Designing a minibinder against a bacterial dehydratase

A glutamate juts from a helix of 4a-hydroxytetrahydrobiopterin dehydratase from Bacteroidota, placing a negative charge right beside a patch of leucine, alanine and methionine. This is the surface facing our binder, an 88-residue helical miniprotein. All structures and outcomes here are computer predictions, and none has been measured.

The target: MYWNKEEEKISKEFTFKNFKEALNFVNQVGELAEAMNHHPDILLHDYKKVTISLTSHDKGHVTDRDHQLASKIDALV

The starting binder: SLSVEEKALLLASALPSDKQKKEIVNSLLAVAKAKSKAELLKILFKALRTMAAGAEELGGDEAGKERVDSNANRFIDIVIAKIKELEQ

Structure prediction before any mutation:
């Protein structure tokens, strides 16, 4: 439900029904990232799990752009 | 106030071809009619692929690409607002 908050990033793990659904989510996140010109770290792991991590590297910390993209990603599921 | 079609023309305005502009107009009209989150997400990602292709076709026109990206983000916001409305 909530994004984990760490010193310099936010992250969330999403679990899907199967590998195909996880991969589809990865591609959807990629399309949102391109539209915002703001690119998260994306880890597809454990067959059906995707961890998304967001930070603003140019600022060295989490910004409103990270929260905006996180909110758009949450709307996918 | 702007009609749905007029809003759609504004969102499509930076795209380089009439075909792409028509596709975005049709996508926003479809958003207004959509009755499920699954429908809305399908419309959204089809529109985003069209806008991305249009931005790439603009080549070195960086101002045009920025306008396409800005309009893509507005389109995302419109779709997300509709998803939230349906989930209430």

The binder meets the target with its third and fourth helices. From the third, F45 lies against the target's Q28, E31, L32 and L76, while R49 forms a salt bridge with E31, that glutamate. L41 touches the target's L76, and K37 reaches the end of the target chain. From the fourth, N73, I76, D77 and I80 cover a surface that includes the target's A35, M36, K72 and A75.

Each mutant is made from the best design so far, the baseline, and compared with it. Edits always refer to binder residues.

Where does F45M stand against the baseline? About level in predicted binding. On the third helix, methionine keeps the phenylalanine's contacts with the target's Q28 and E31 but gives up L32 and L76. A flexible, greasy side chain seems an adequate substitute for the ring. With nothing gained, F45 stays.

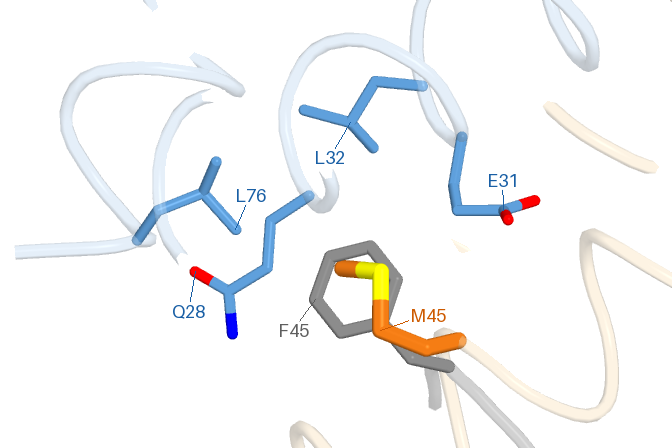
F45M beside the target's Q28, E31, L32 and L76, with the old side chain gray, the new one orange and target residues blue. Dashes in these pictures mark polar contacts in a single prediction; some don't hold up in repeat predictions, and the text doesn't count them.

Does D77E improve binding, or is it a liability? It is predicted to be a severe liability. This fourth-helix acid forms a salt bridge with the target's K72 both before and after the edit, but the binder's N73 loses its hydrogen bond to the backbone of the target's A35. The longer side chain may shift the helix, though the contacts hardly explain so large a drop.

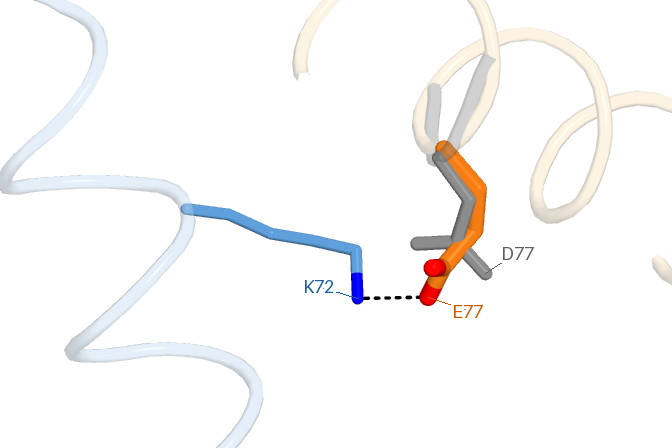
D77E next to the target's K72.

Would L48R loosen the binder's grip? Yes, its modelled grip loosens drastically. L48, on the third helix, only grazes the target's E31, L32 and A35, and with arginine there the complex has no reliable arrangement. A nearby glutamate might seem inviting, but the position also faces nonpolar side chains, where a charge is probably costly to bury.

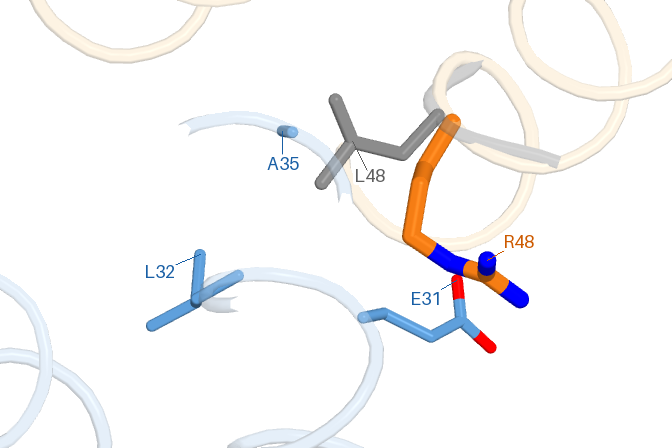
L48R laid onto the baseline's pose, near the target's E31, L32 and A35.

What happens to binding if we introduce L48Y? Predicted binding decreases. Tyrosine rests against the target's E31 and A35, which leucine only brushed. The binder's K37 also gains contact with the target's V77, and its K84 hydrogen-bonds to the target's S71. But on the fourth helix, N73 comes away from the target's M36 and I80 from its K72. The bulky ring may win its contacts by disturbing the fit elsewhere.

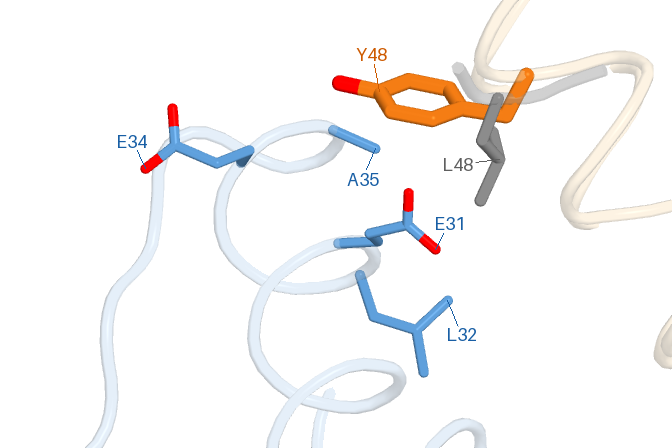
L48Y with the target's E31, L32, E34 and A35.

Good or bad for binding: R49N+A72V? Bad, the prediction says. Asparagine scarcely reaches the target's E31, so the salt bridge from position 49 is gone. On the fourth helix, valine presses on the target's A35, which alanine only skimmed, and L48 now meets A35 too. Meanwhile the binder's N73 lets go of A35 and M36, and its I76 leaves L32. Either the missing charge or the added bulk could be responsible.

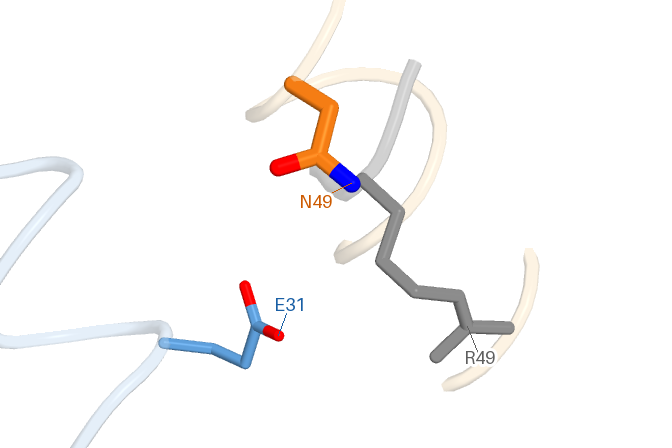
R49N, one of the paired edits, opposite the target's E31.

Does F45R bring stronger binding than the baseline's? No, computed binding weakens sharply. The phenylalanine's contacts with the target's Q28, E31, L32 and L76 give way to an uncertain placement of the binder. Since methionine is tolerated here, the likely trouble is a charge pushed against the target's leucines.

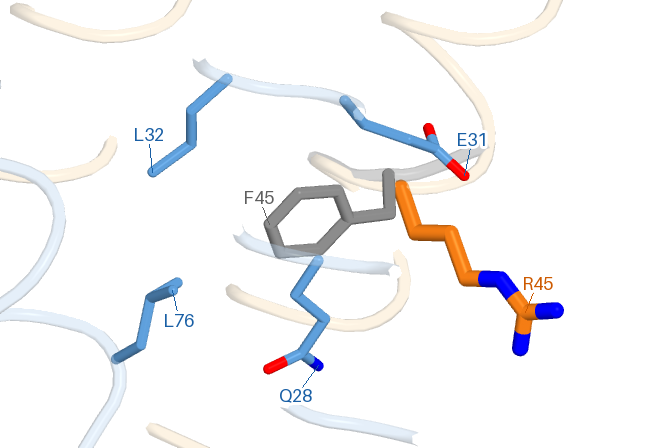
F45R laid onto the baseline's pose, among the target's Q28, E31, L32 and L76.

Where does A52R stand relative to the baseline? Ahead, in predicted binding. Alanine at this third-helix position makes no lasting contact, whereas arginine reaches the target's E31 and forms a salt bridge. A helical turn beyond L48, the charge can probably meet the acid while staying partly in water. A52R joins the baseline.

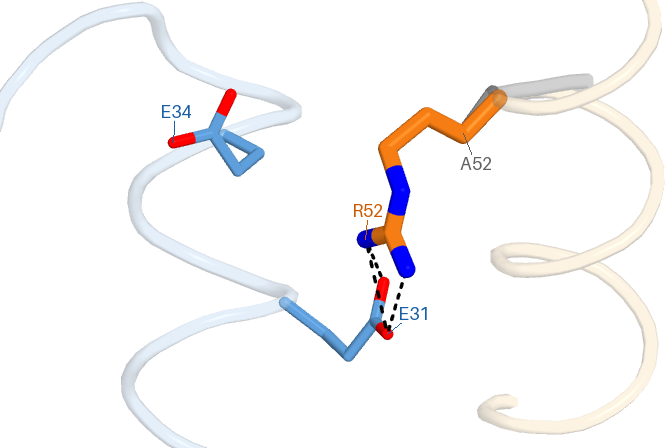
A52R near the target's E31 and E34.

Is K37F+F45M an improvement or a liability? A major liability, as modelled, and no dependable pose emerges. In the baseline, the binder's K37 hydrogen-bonds to the backbone of the target's A75 and V77, which a phenylalanine side chain cannot do. F45M alone was neutral on the earlier baseline, so suspicion falls on K37F, although the edits may compound each other.

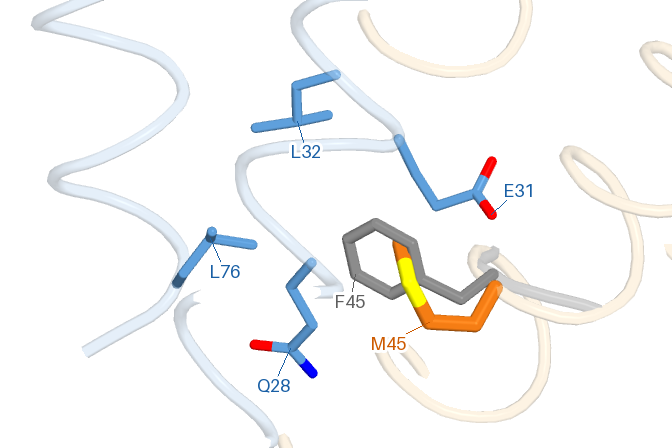
F45M from this pair, laid onto the baseline's pose by the target's Q28, E31, L32 and L76.

Would the binder lose its grip with L48D? Yes, the predicted loss is large. Leucine's light touch on the target's E31 and L32 is replaced by no convincing binding position at all. Aspartate puts a negative charge near both a glutamate and a leucine, and it is also a poor helix former. With arginine and tyrosine faring badly too, this spot appears to prefer a nonpolar residue of moderate size.

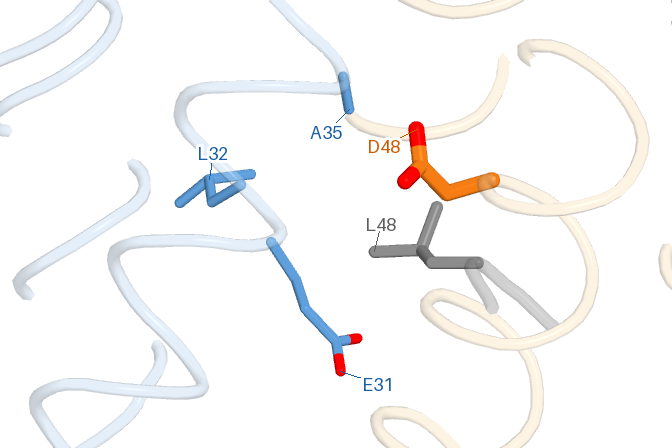
L48D facing the target's E31, L32 and A35.

Introduce K37V, and what happens? Binding is expected to decrease. Valine is short and has no side-chain donor, so the lysine's hydrogen bonds to the backbone of the target's A75 and V77 vanish, with no steady contact in their place. V77 is the last residue of the target sequence, and lysine's positive charge may suit the carbonyl and carboxylate oxygens there.

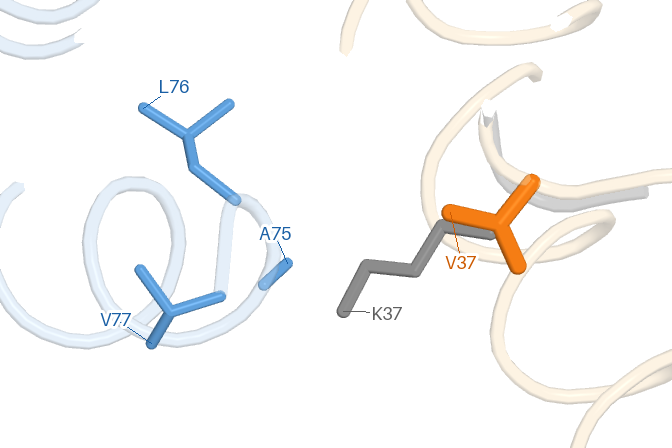
K37V by the target's A75, L76 and V77.

Is L40A+D69Y good or bad for binding? Good, by the prediction. Position 40, on the third helix, has no persistent target contact as either residue. On the fourth helix, D69 only brushes the target's A35, while tyrosine lies against its M36 and N37. The binder's L48 and A72 also settle onto A35, and R49 picks up its E31 salt bridge again. In exchange, L41 leaves the target's L76, and N73 loses A35 and M36.

A broad ring covering methionine is a plausible source of the gain, but neither edit is tested alone. Both enter the baseline.

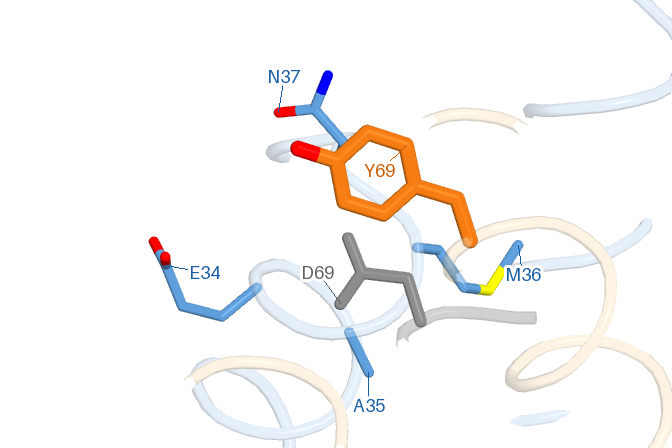
D69Y from this pair, with the target's E34, A35, M36 and N37.

Does K37R give stronger binding than the baseline? No, modelled binding weakens. Arginine keeps the positive charge and, like lysine, hydrogen-bonds to the backbone of the target's A75 and V77. The contacts don't explain the difference, though lysine's compact tip may fit the chain end more comfortably.

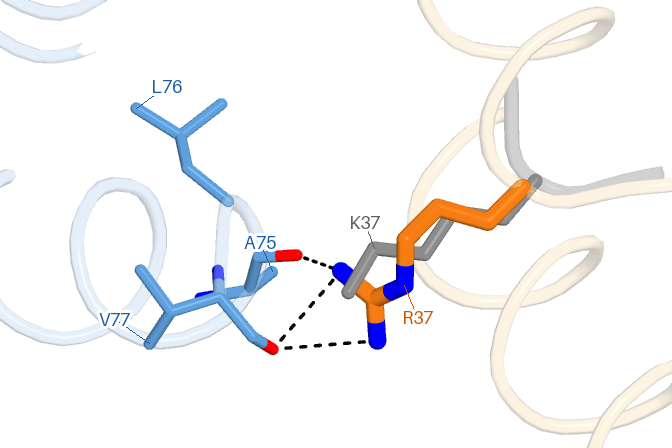
K37R by the target's A75, L76 and V77.

How does F45E compare with the baseline? It falls far behind in predicted binding. The ring that covered the target's Q28, E31 and neighbouring leucines becomes an acid, and the binder finds no well-defined seat. Repulsion from E31 may contribute, but arginine also fares very poorly here, so the simpler inference is that this patch disfavors charge of either sign.

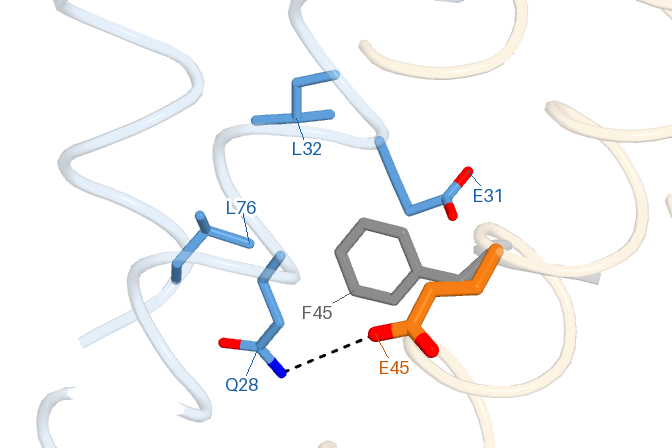
F45E among the target's Q28, E31, L32 and L76.

Does R49H+I76Q help binding, or is it a liability? The computation makes it a serious liability. In the baseline, R49 lies along the target's E31 and pairs with its charge, while the binder's I76 nestles against the target's L32, M36 and K72. The mutant cannot be placed with any assurance. Histidine is shorter than arginine and mostly uncharged, and glutamine brings a polar group to a greasy spot, so either could do the damage.

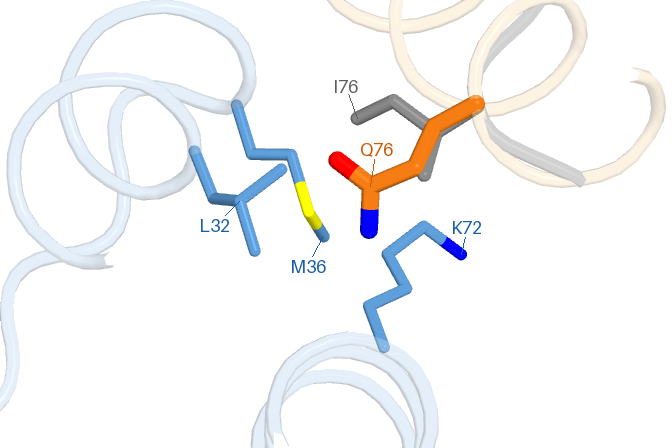
I76Q from this pair, laid onto the baseline's pose near the target's L32, M36 and K72.

Would R49K+I76K cost the binder its grip? Yes, the predicted grip is far looser, and again there is no trustworthy pose. Lysine at 49 retains a charge that could pair with the target's E31. Lysine at 76, however, replaces isoleucine's packing with a positive charge beside the target's L32, M36 and K72. That makes I76K the likelier culprit on chemical grounds, but the pair cannot settle it.

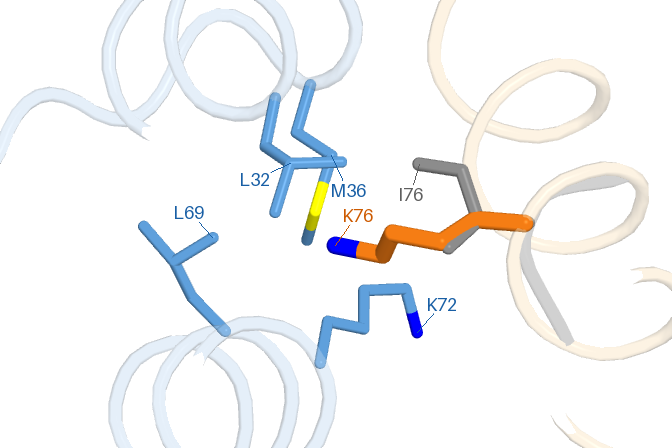
I76K from this pair, laid onto the baseline's pose near the target's L32, M36, L69 and K72.

What happens to binding with N73S? Predicted binding increases. By this stage the fourth-helix asparagine hydrogen-bonds to the target's Q68 and K72. Serine keeps the bond to K72, gives up Q68 and fits against M36. Its smaller side chain may let the helix sit more snugly while still offering a polar partner. N73S is carried into the baseline.

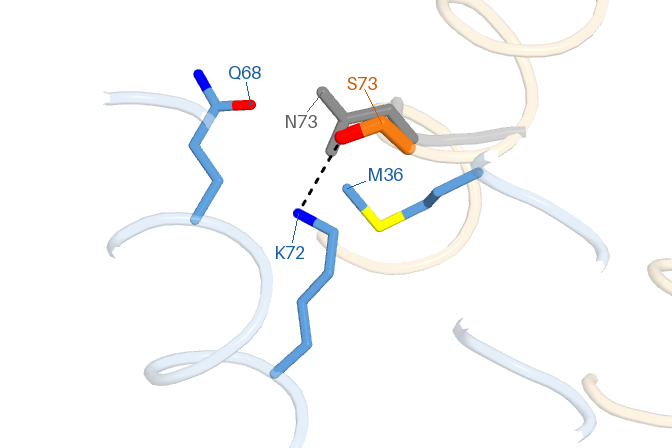
N73S with the target's M36, Q68 and K72.

Good or bad on this updated baseline: F45M? Neither, as predicted binding stays about the same. Methionine again holds the target's Q28 and E31 and lets go of L32. The binder's L48 gains contact with E31 and L32, perhaps making up for the missing ring, while its R52 loses a salt bridge it had with the target's E34. F45 stays.

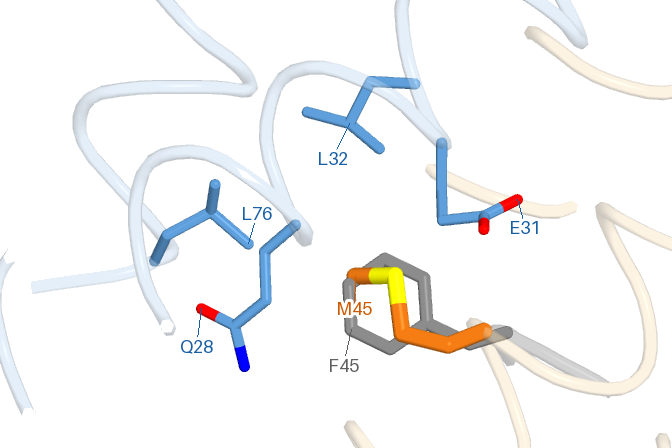
F45M on the updated baseline, beside the target's Q28, E31, L32 and L76.

The best design overall carries L40A+A52R+D69Y+N73S. It is predicted to bind far better than the starting binder, and its interface is modelled with confidence.

Its sequence: SLSVEEKALLLASALPSDKQKKEIVNSLLAVAKAKSKAEALKILFKALRTMRAGAEELGGDEAGKERVYSNASRFIDIVIAKIKELEQ

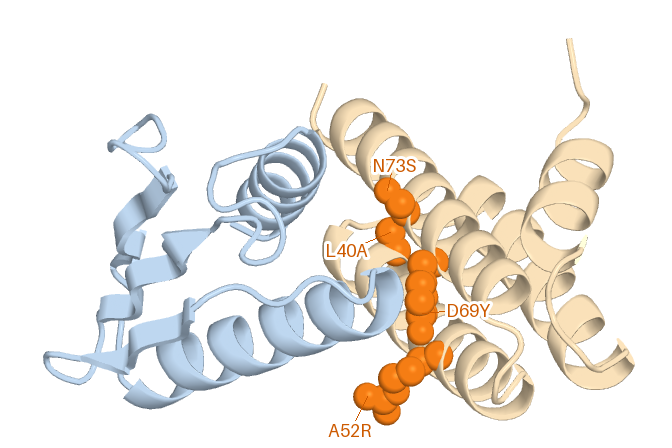
The final complex, with the target pale blue, the binder pale orange and side chains that differ from the start as orange spheres.

So what does this target want? The predictions favor a nonpolar center on the binder. Position 45 takes phenylalanine or methionine against the target's Q28 and E31, with the ring also reaching L32. Leucine at 48 and alanine at 72 meet the target's A35, while I76 and I80 cover its L32, M36, K72 and A75. Tyrosine at 69 extends that cover over the target's M36 and N37, though its benefit is seen only together with L40A.

Around that center, the predictions favor particular polar partners. The binder's R49 pairs with the target's E31, and R52, which first met E31, ends up paired with E34. Lysine at 37 bonds to the backbone at the target's chain end. Aspartate at 77 and a small serine at 73 both engage the target's K72.

They disfavor charge of either sign at 45 or 48, a bulky tyrosine at 48, and valine at 37. Replacing R49 or putting a polar residue at 76 also looks risky, although those edits appear only in pairs. Even keeping the charge is no safeguard: K37R and D77E both retain their partners on the target, and both lower predicted binding.